A lysine on a strand of the target, an ASCH domain-containing protein from Actinomycetes, stood out in the binding site, where it met acidic side chains of a 90-residue minibinder. All structures and outcomes here were computed rather than measured, and remain plausible but untested predictions.

Target sequence: MAYQETVVIRVNEVNPSWKQKDWLERGHQWWKASAARIIDCAELFVLDAKDRVMAVARVAGVEKDLDEGRGRISIIYREFTTEHELIGKTIRRPGSRNPVVYLRDIEVID

Starting binder sequence: SDEDMEDLQALFASFMMYAAEPDFDQGAYQRSAAGVLKLLVRLGEQGGDYLEEAERLKANFAALSMEEQVAELQRMVAIARQNYEEQQRQ

In the starting design, Glu3 and Asp7 of the binder's first helix formed salt bridges with that lysine, Lys64, while binder Ser14 hydrogen-bonded to the backbone of target Val62. The second helix met target Glu63, Leu66 and Asp67. Each mutation was made in the best binder so far, the incumbent, and judged against it.

Glu21→Leu, in the loop between these helices, was predicted to be harmless, and the incumbent stayed. The salt bridge to target Arg78 gave way to a glancing contact, while binder Phe24 came to rest against that arginine, perhaps offsetting the lost charge pair.

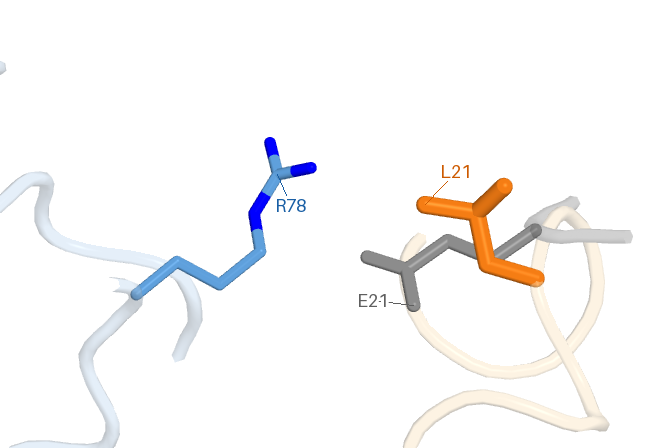
Binder Glu21→Leu beside target Arg78, with the old side chain in gray, the new one in orange and the target in blue. Only one of the repeated predictions is pictured each time, with dashes for its possible hydrogen bonds; the description keeps to bonds found in a majority of the models.

Leu11→Trp, in the first helix, was a large predicted loss and was discarded. Leucine had only brushed target Val62, Lys64 and Leu66, and the mutant could not be placed reliably on the target. Light contact probably did not mean room for an indole ring.

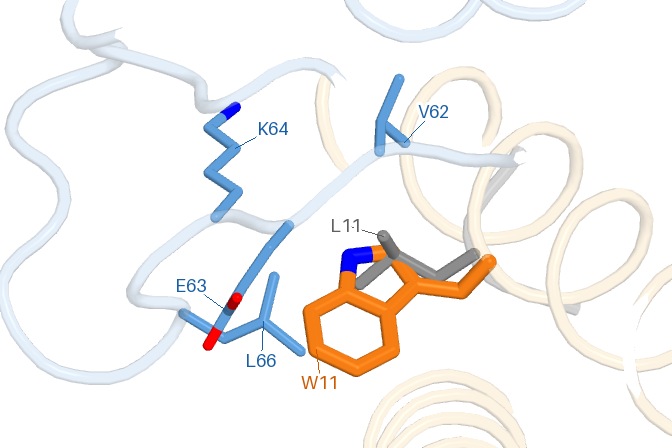
Binder Leu11→Trp with target Val62, Glu63, Lys64 and Leu66.

Glu6→Leu, also in the first helix, was predicted to be neutral and was not kept. Either side chain merely grazed target Ala36, so the added hydrophobic surface apparently found little to cover.

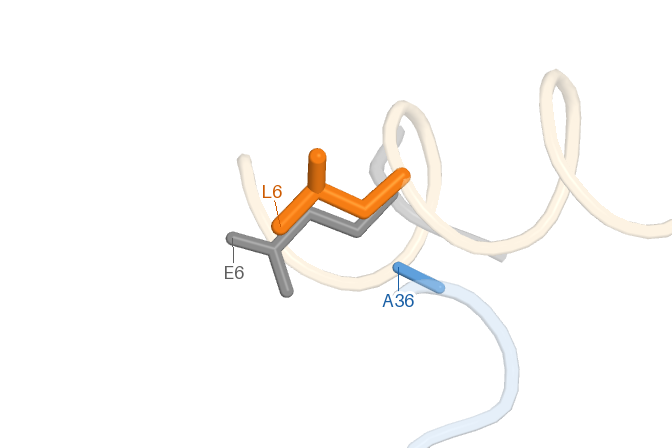
Binder Glu6→Leu beside target Ala36.

Ser32→Asn, in the second helix, was predicted to be helpful and gave a new incumbent. Serine had lacked a consistent partner, whereas asparagine hydrogen-bonded to the backbone of target Val62, against which binder Ser14 now also packed. The longer amide plausibly reached a strand that the hydroxyl could not.

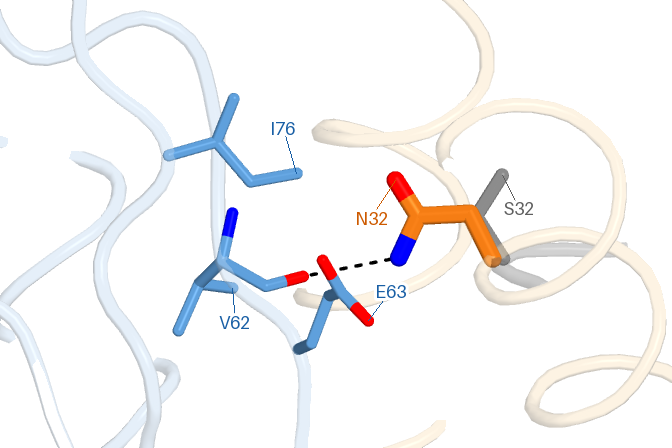
Binder Ser32→Asn with target Val62, Glu63 and Ile76.

Asp23→Asn, in the loop, brought no predicted change and was left behind. Aspartate had made marginal contact with target Arg78, and asparagine made no lasting contact, suggesting that this charge contributed little.

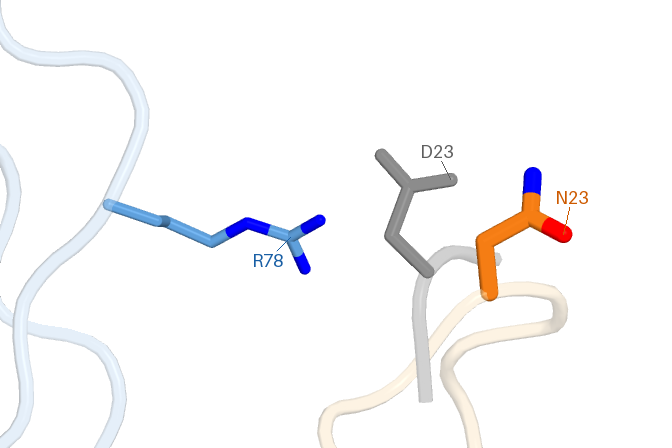
Binder Asp23→Asn near target Arg78.

The Ser14→Met mutant was expected to be a much weaker binder and was dropped. Serine had lain against target Gly61 and Val62 while bonding to the latter's backbone; with methionine, no dependable binding arrangement emerged. Methionine lacks the hydroxyl and was probably too long for so close an approach of helix to strand.

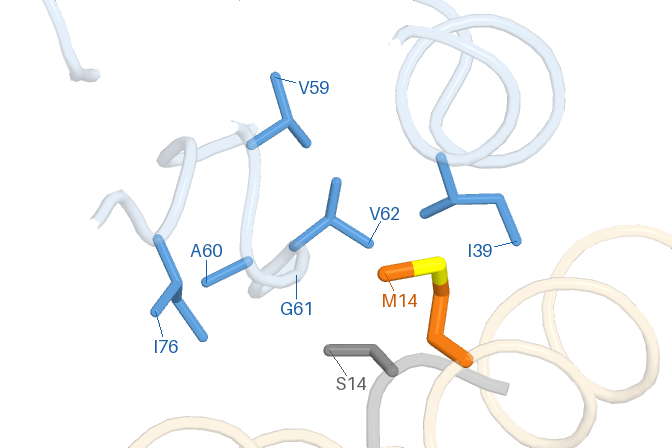
Binder Ser14→Met with target Ile39, Val59, Ala60, Gly61, Val62 and Ile76.

Asn32→Trp was predicted to be very harmful, so asparagine stayed. The mutation removed the amide that bonded to the backbone of target Val62 and left the binder's placement uncertain. A bulky aromatic ring presumably could not fit the same polar niche.

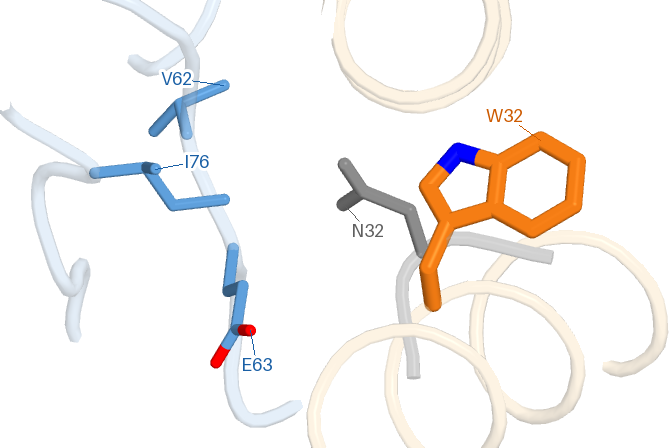
Binder Asn32→Trp with target Val62, Glu63 and Ile76.

Lys38→Asn, in the second helix, was a predicted loss and was rejected. Lysine had lain along target Leu66 and paired with target Asp67. The shorter, neutral asparagine scarcely reached Leu66, and binder Arg42 lost its hydrogen bond to that residue's backbone. This target loop seemed to favor both length and positive charge.

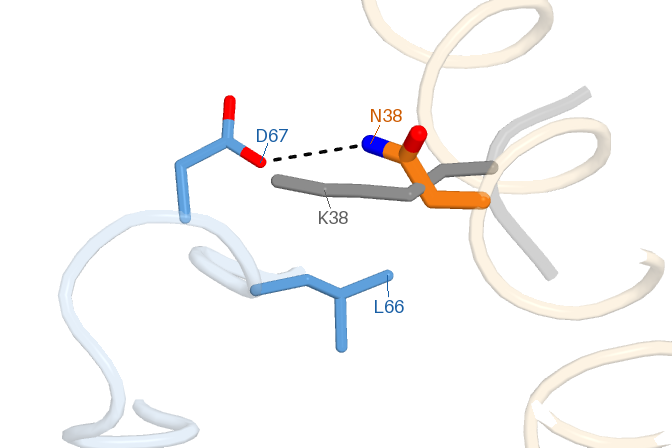
Binder Lys38→Asn with target Leu66 and Asp67.

Asn32→Arg was predicted to be harmful and was not retained. Arginine traded the backbone bond at target Val62 for a salt bridge with target Glu63 and packing against target Ile76. Although binder Ala10 gained contact with target Ile39, binder Tyr18 and Arg31 lost their packing against Ile76 and Glu63, respectively. The arginine may have largely taken over its neighbors' partners.

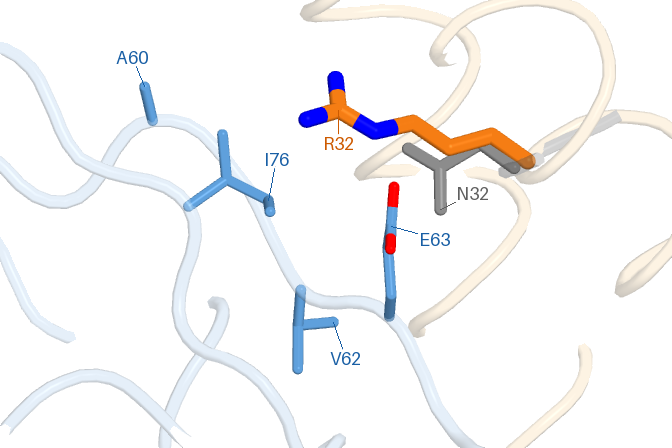
Binder Asn32→Arg with target Ala60, Val62, Glu63 and Ile76.

Asp7→Glu, in the first helix, brought a large predicted loss and was set aside. Aspartate had both nestled against target Lys64 and paired with its charge, whereas the mutant yielded no trustworthy complex. Since the charge was preserved, the extra methylene probably spoiled a close geometric fit.

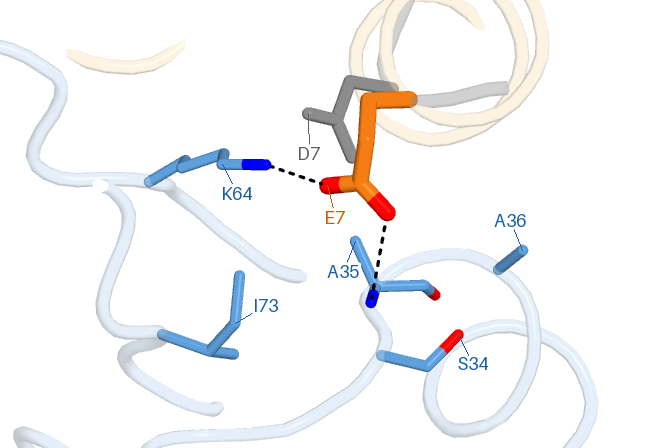
Binder Asp7→Glu with target Ser34, Ala35, Ala36, Lys64 and Ile73.

The Met17→Arg mutant, altered in the first helix, was expected to be a stronger binder and became the incumbent. Methionine had rested against target Ile39 and Ala60. Arginine kept the Ala60 contact and hydrogen-bonded to the backbone of target Ile39 and Val59. Its aliphatic stem likely stood in for methionine while its tip satisfied exposed carbonyls.

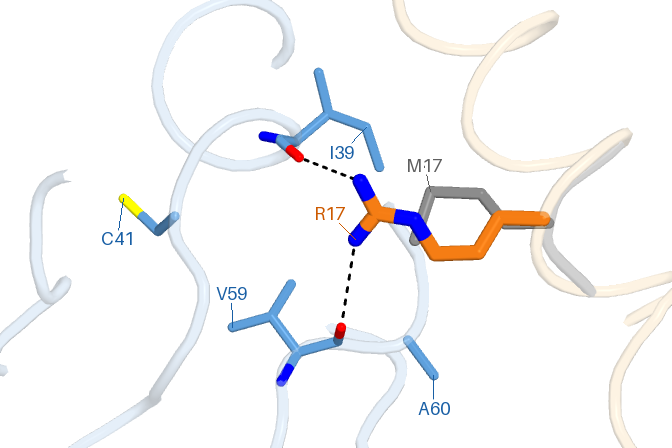
Binder Met17→Arg with target Ile39, Cys41, Val59 and Ala60.

Glu21→Ala was predicted to be harmful and was discarded. In this incumbent, the loop glutamate bridged target Arg58 as well as Arg78, while alanine only skimmed Arg78. Packing also lapsed between binder Ala10 and target Ala36, and between binder Leu11 and target Val62 and Glu63. The earlier tolerance of leucine may have reflected its larger surface or the glutamate's lesser role at that stage.

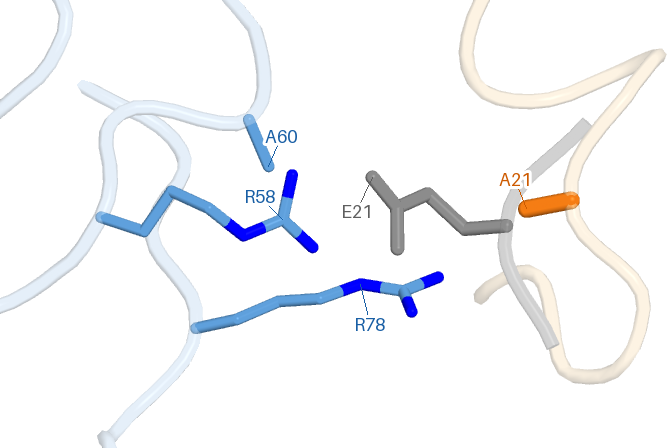
Binder Glu21→Ala with target Arg58, Ala60 and Arg78.

Glu21→Pro was also a predicted loss, and glutamate remained. Proline gave up the salt bridges and held no stable target contact. Binder Arg17 and Tyr18 gained bonds to the backbone of target Ala60, and binder Ala10 shifted from target Ala36 to Ile39, but binder Leu11 and Ser14 lost packing against target Lys64 and Val62, respectively. Loop rigidity may have compounded the missing charge.

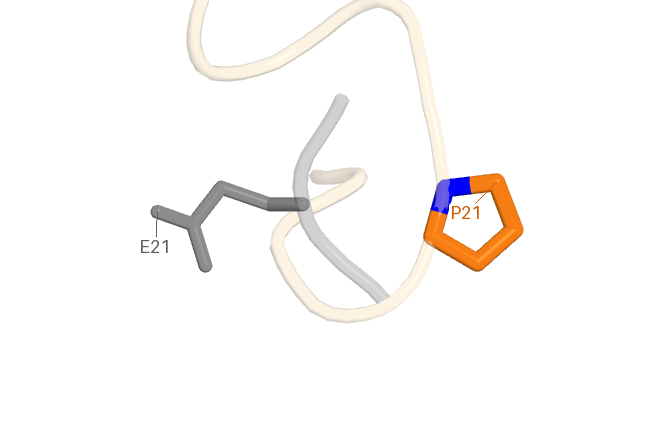
Binder Glu21→Pro, with the old binder laid onto the new pose and no target residue near enough to draw.

Tyr18→Leu, late in the first helix, was a predicted gain and was carried forward. Tyrosine had touched target Ala60 and Ile76; leucine kept only Ile76, which binder Ala28 now met too. The smaller side chain may have let the second helix settle onto this hydrophobic patch.

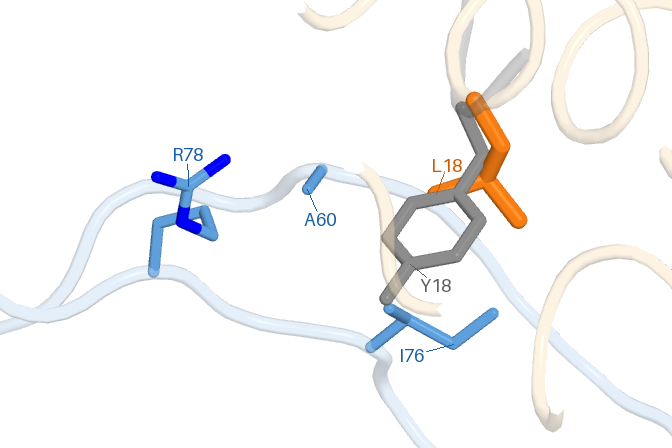
Binder Tyr18→Leu with target Ala60, Ile76 and Arg78.

Arg17→Gln was predicted to be harmless but did not displace the incumbent. Arginine had by now been packing against target Tyr3 and Ile39, hydrogen-bonding to the former and to the latter's backbone. Glutamine kept the Ile39 packing and bonded to the backbone of target Ala60, while the backbone of binder Asp23 bonded to target Arg78. Hydrogen bonding therefore seemed more important here than charge.

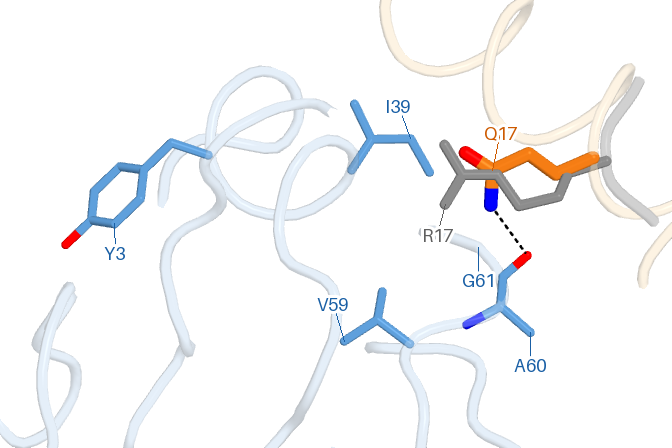
Binder Arg17→Gln with target Tyr3, Ile39, Val59, Ala60 and Gly61.

Leu11→Trp, repeated in the current incumbent, was again predicted to be very harmful and was rejected. Leucine had packed against target Val62 and Glu63, whereas tryptophan lay against target Glu63, Lys64 and Leu66. Binder Ala13 and Ser14 gained contact with target Ile39, and binder Arg17 bonded to the backbone of target Val59. These contacts did not explain so large a loss, though crowding remained a possibility.

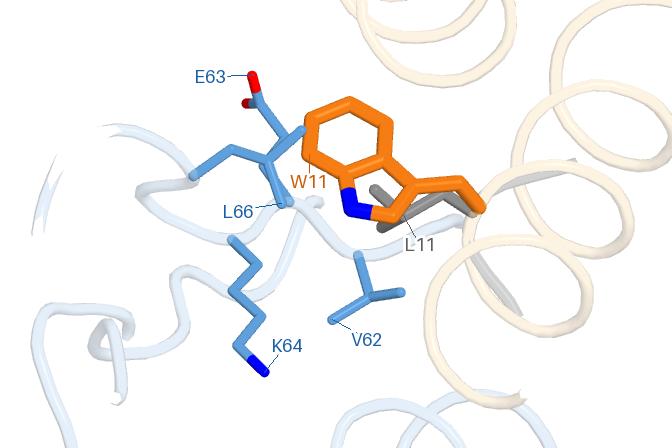
Binder Leu11→Trp in the later background, with target Val62, Glu63, Lys64 and Leu66.

The best design overall combined Ser32→Asn, Met17→Arg and Tyr18→Leu, and was expected to be a much stronger binder than the starting design.

Final binder sequence: SDEDMEDLQALFASFMRLAAEPDFDQGAYQRNAAGVLKLLVRLGEQGGDYLEEAERLKANFAALSMEEQVAELQRMVAIARQNYEEQQRQ

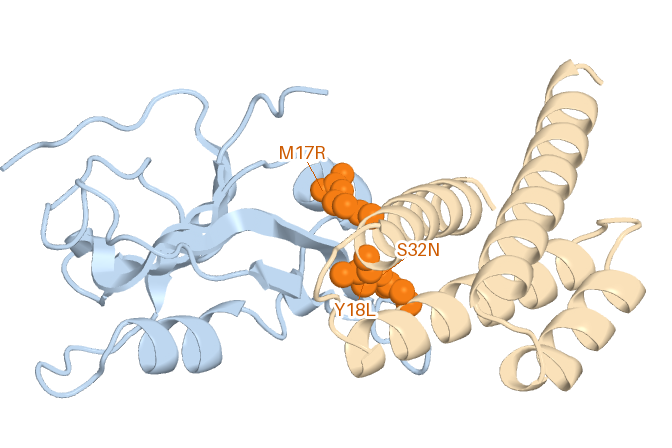
The final complex, with the target in pale blue, the binder in pale orange and the side chains that differ from the start as orange spheres.

Overall, the predictions favored a binder that hydrogen-bonded to the target's exposed backbone with side chains of suitable reach: a small Ser14 and a compact Asn32 at target Val62, and a long donor, arginine or glutamine, at position 17 near target Ile39. They favored leucine over the aromatic residues tried at binder positions 11 and 18, against target Val62 and Ile76, respectively. Around this center they favored matched charges, with binder Asp7 at target Lys64, binder Glu21 at target Arg58 and Arg78, and binder Lys38 at target Asp67. Binder positions 6 and 23 tolerated losing their charge. The changes to avoid, by these predictions, were extra bulk at binder positions 11 and 14, tryptophan or arginine at 32, a longer acid at 7, alanine or proline at 21, and a short neutral side chain at 38.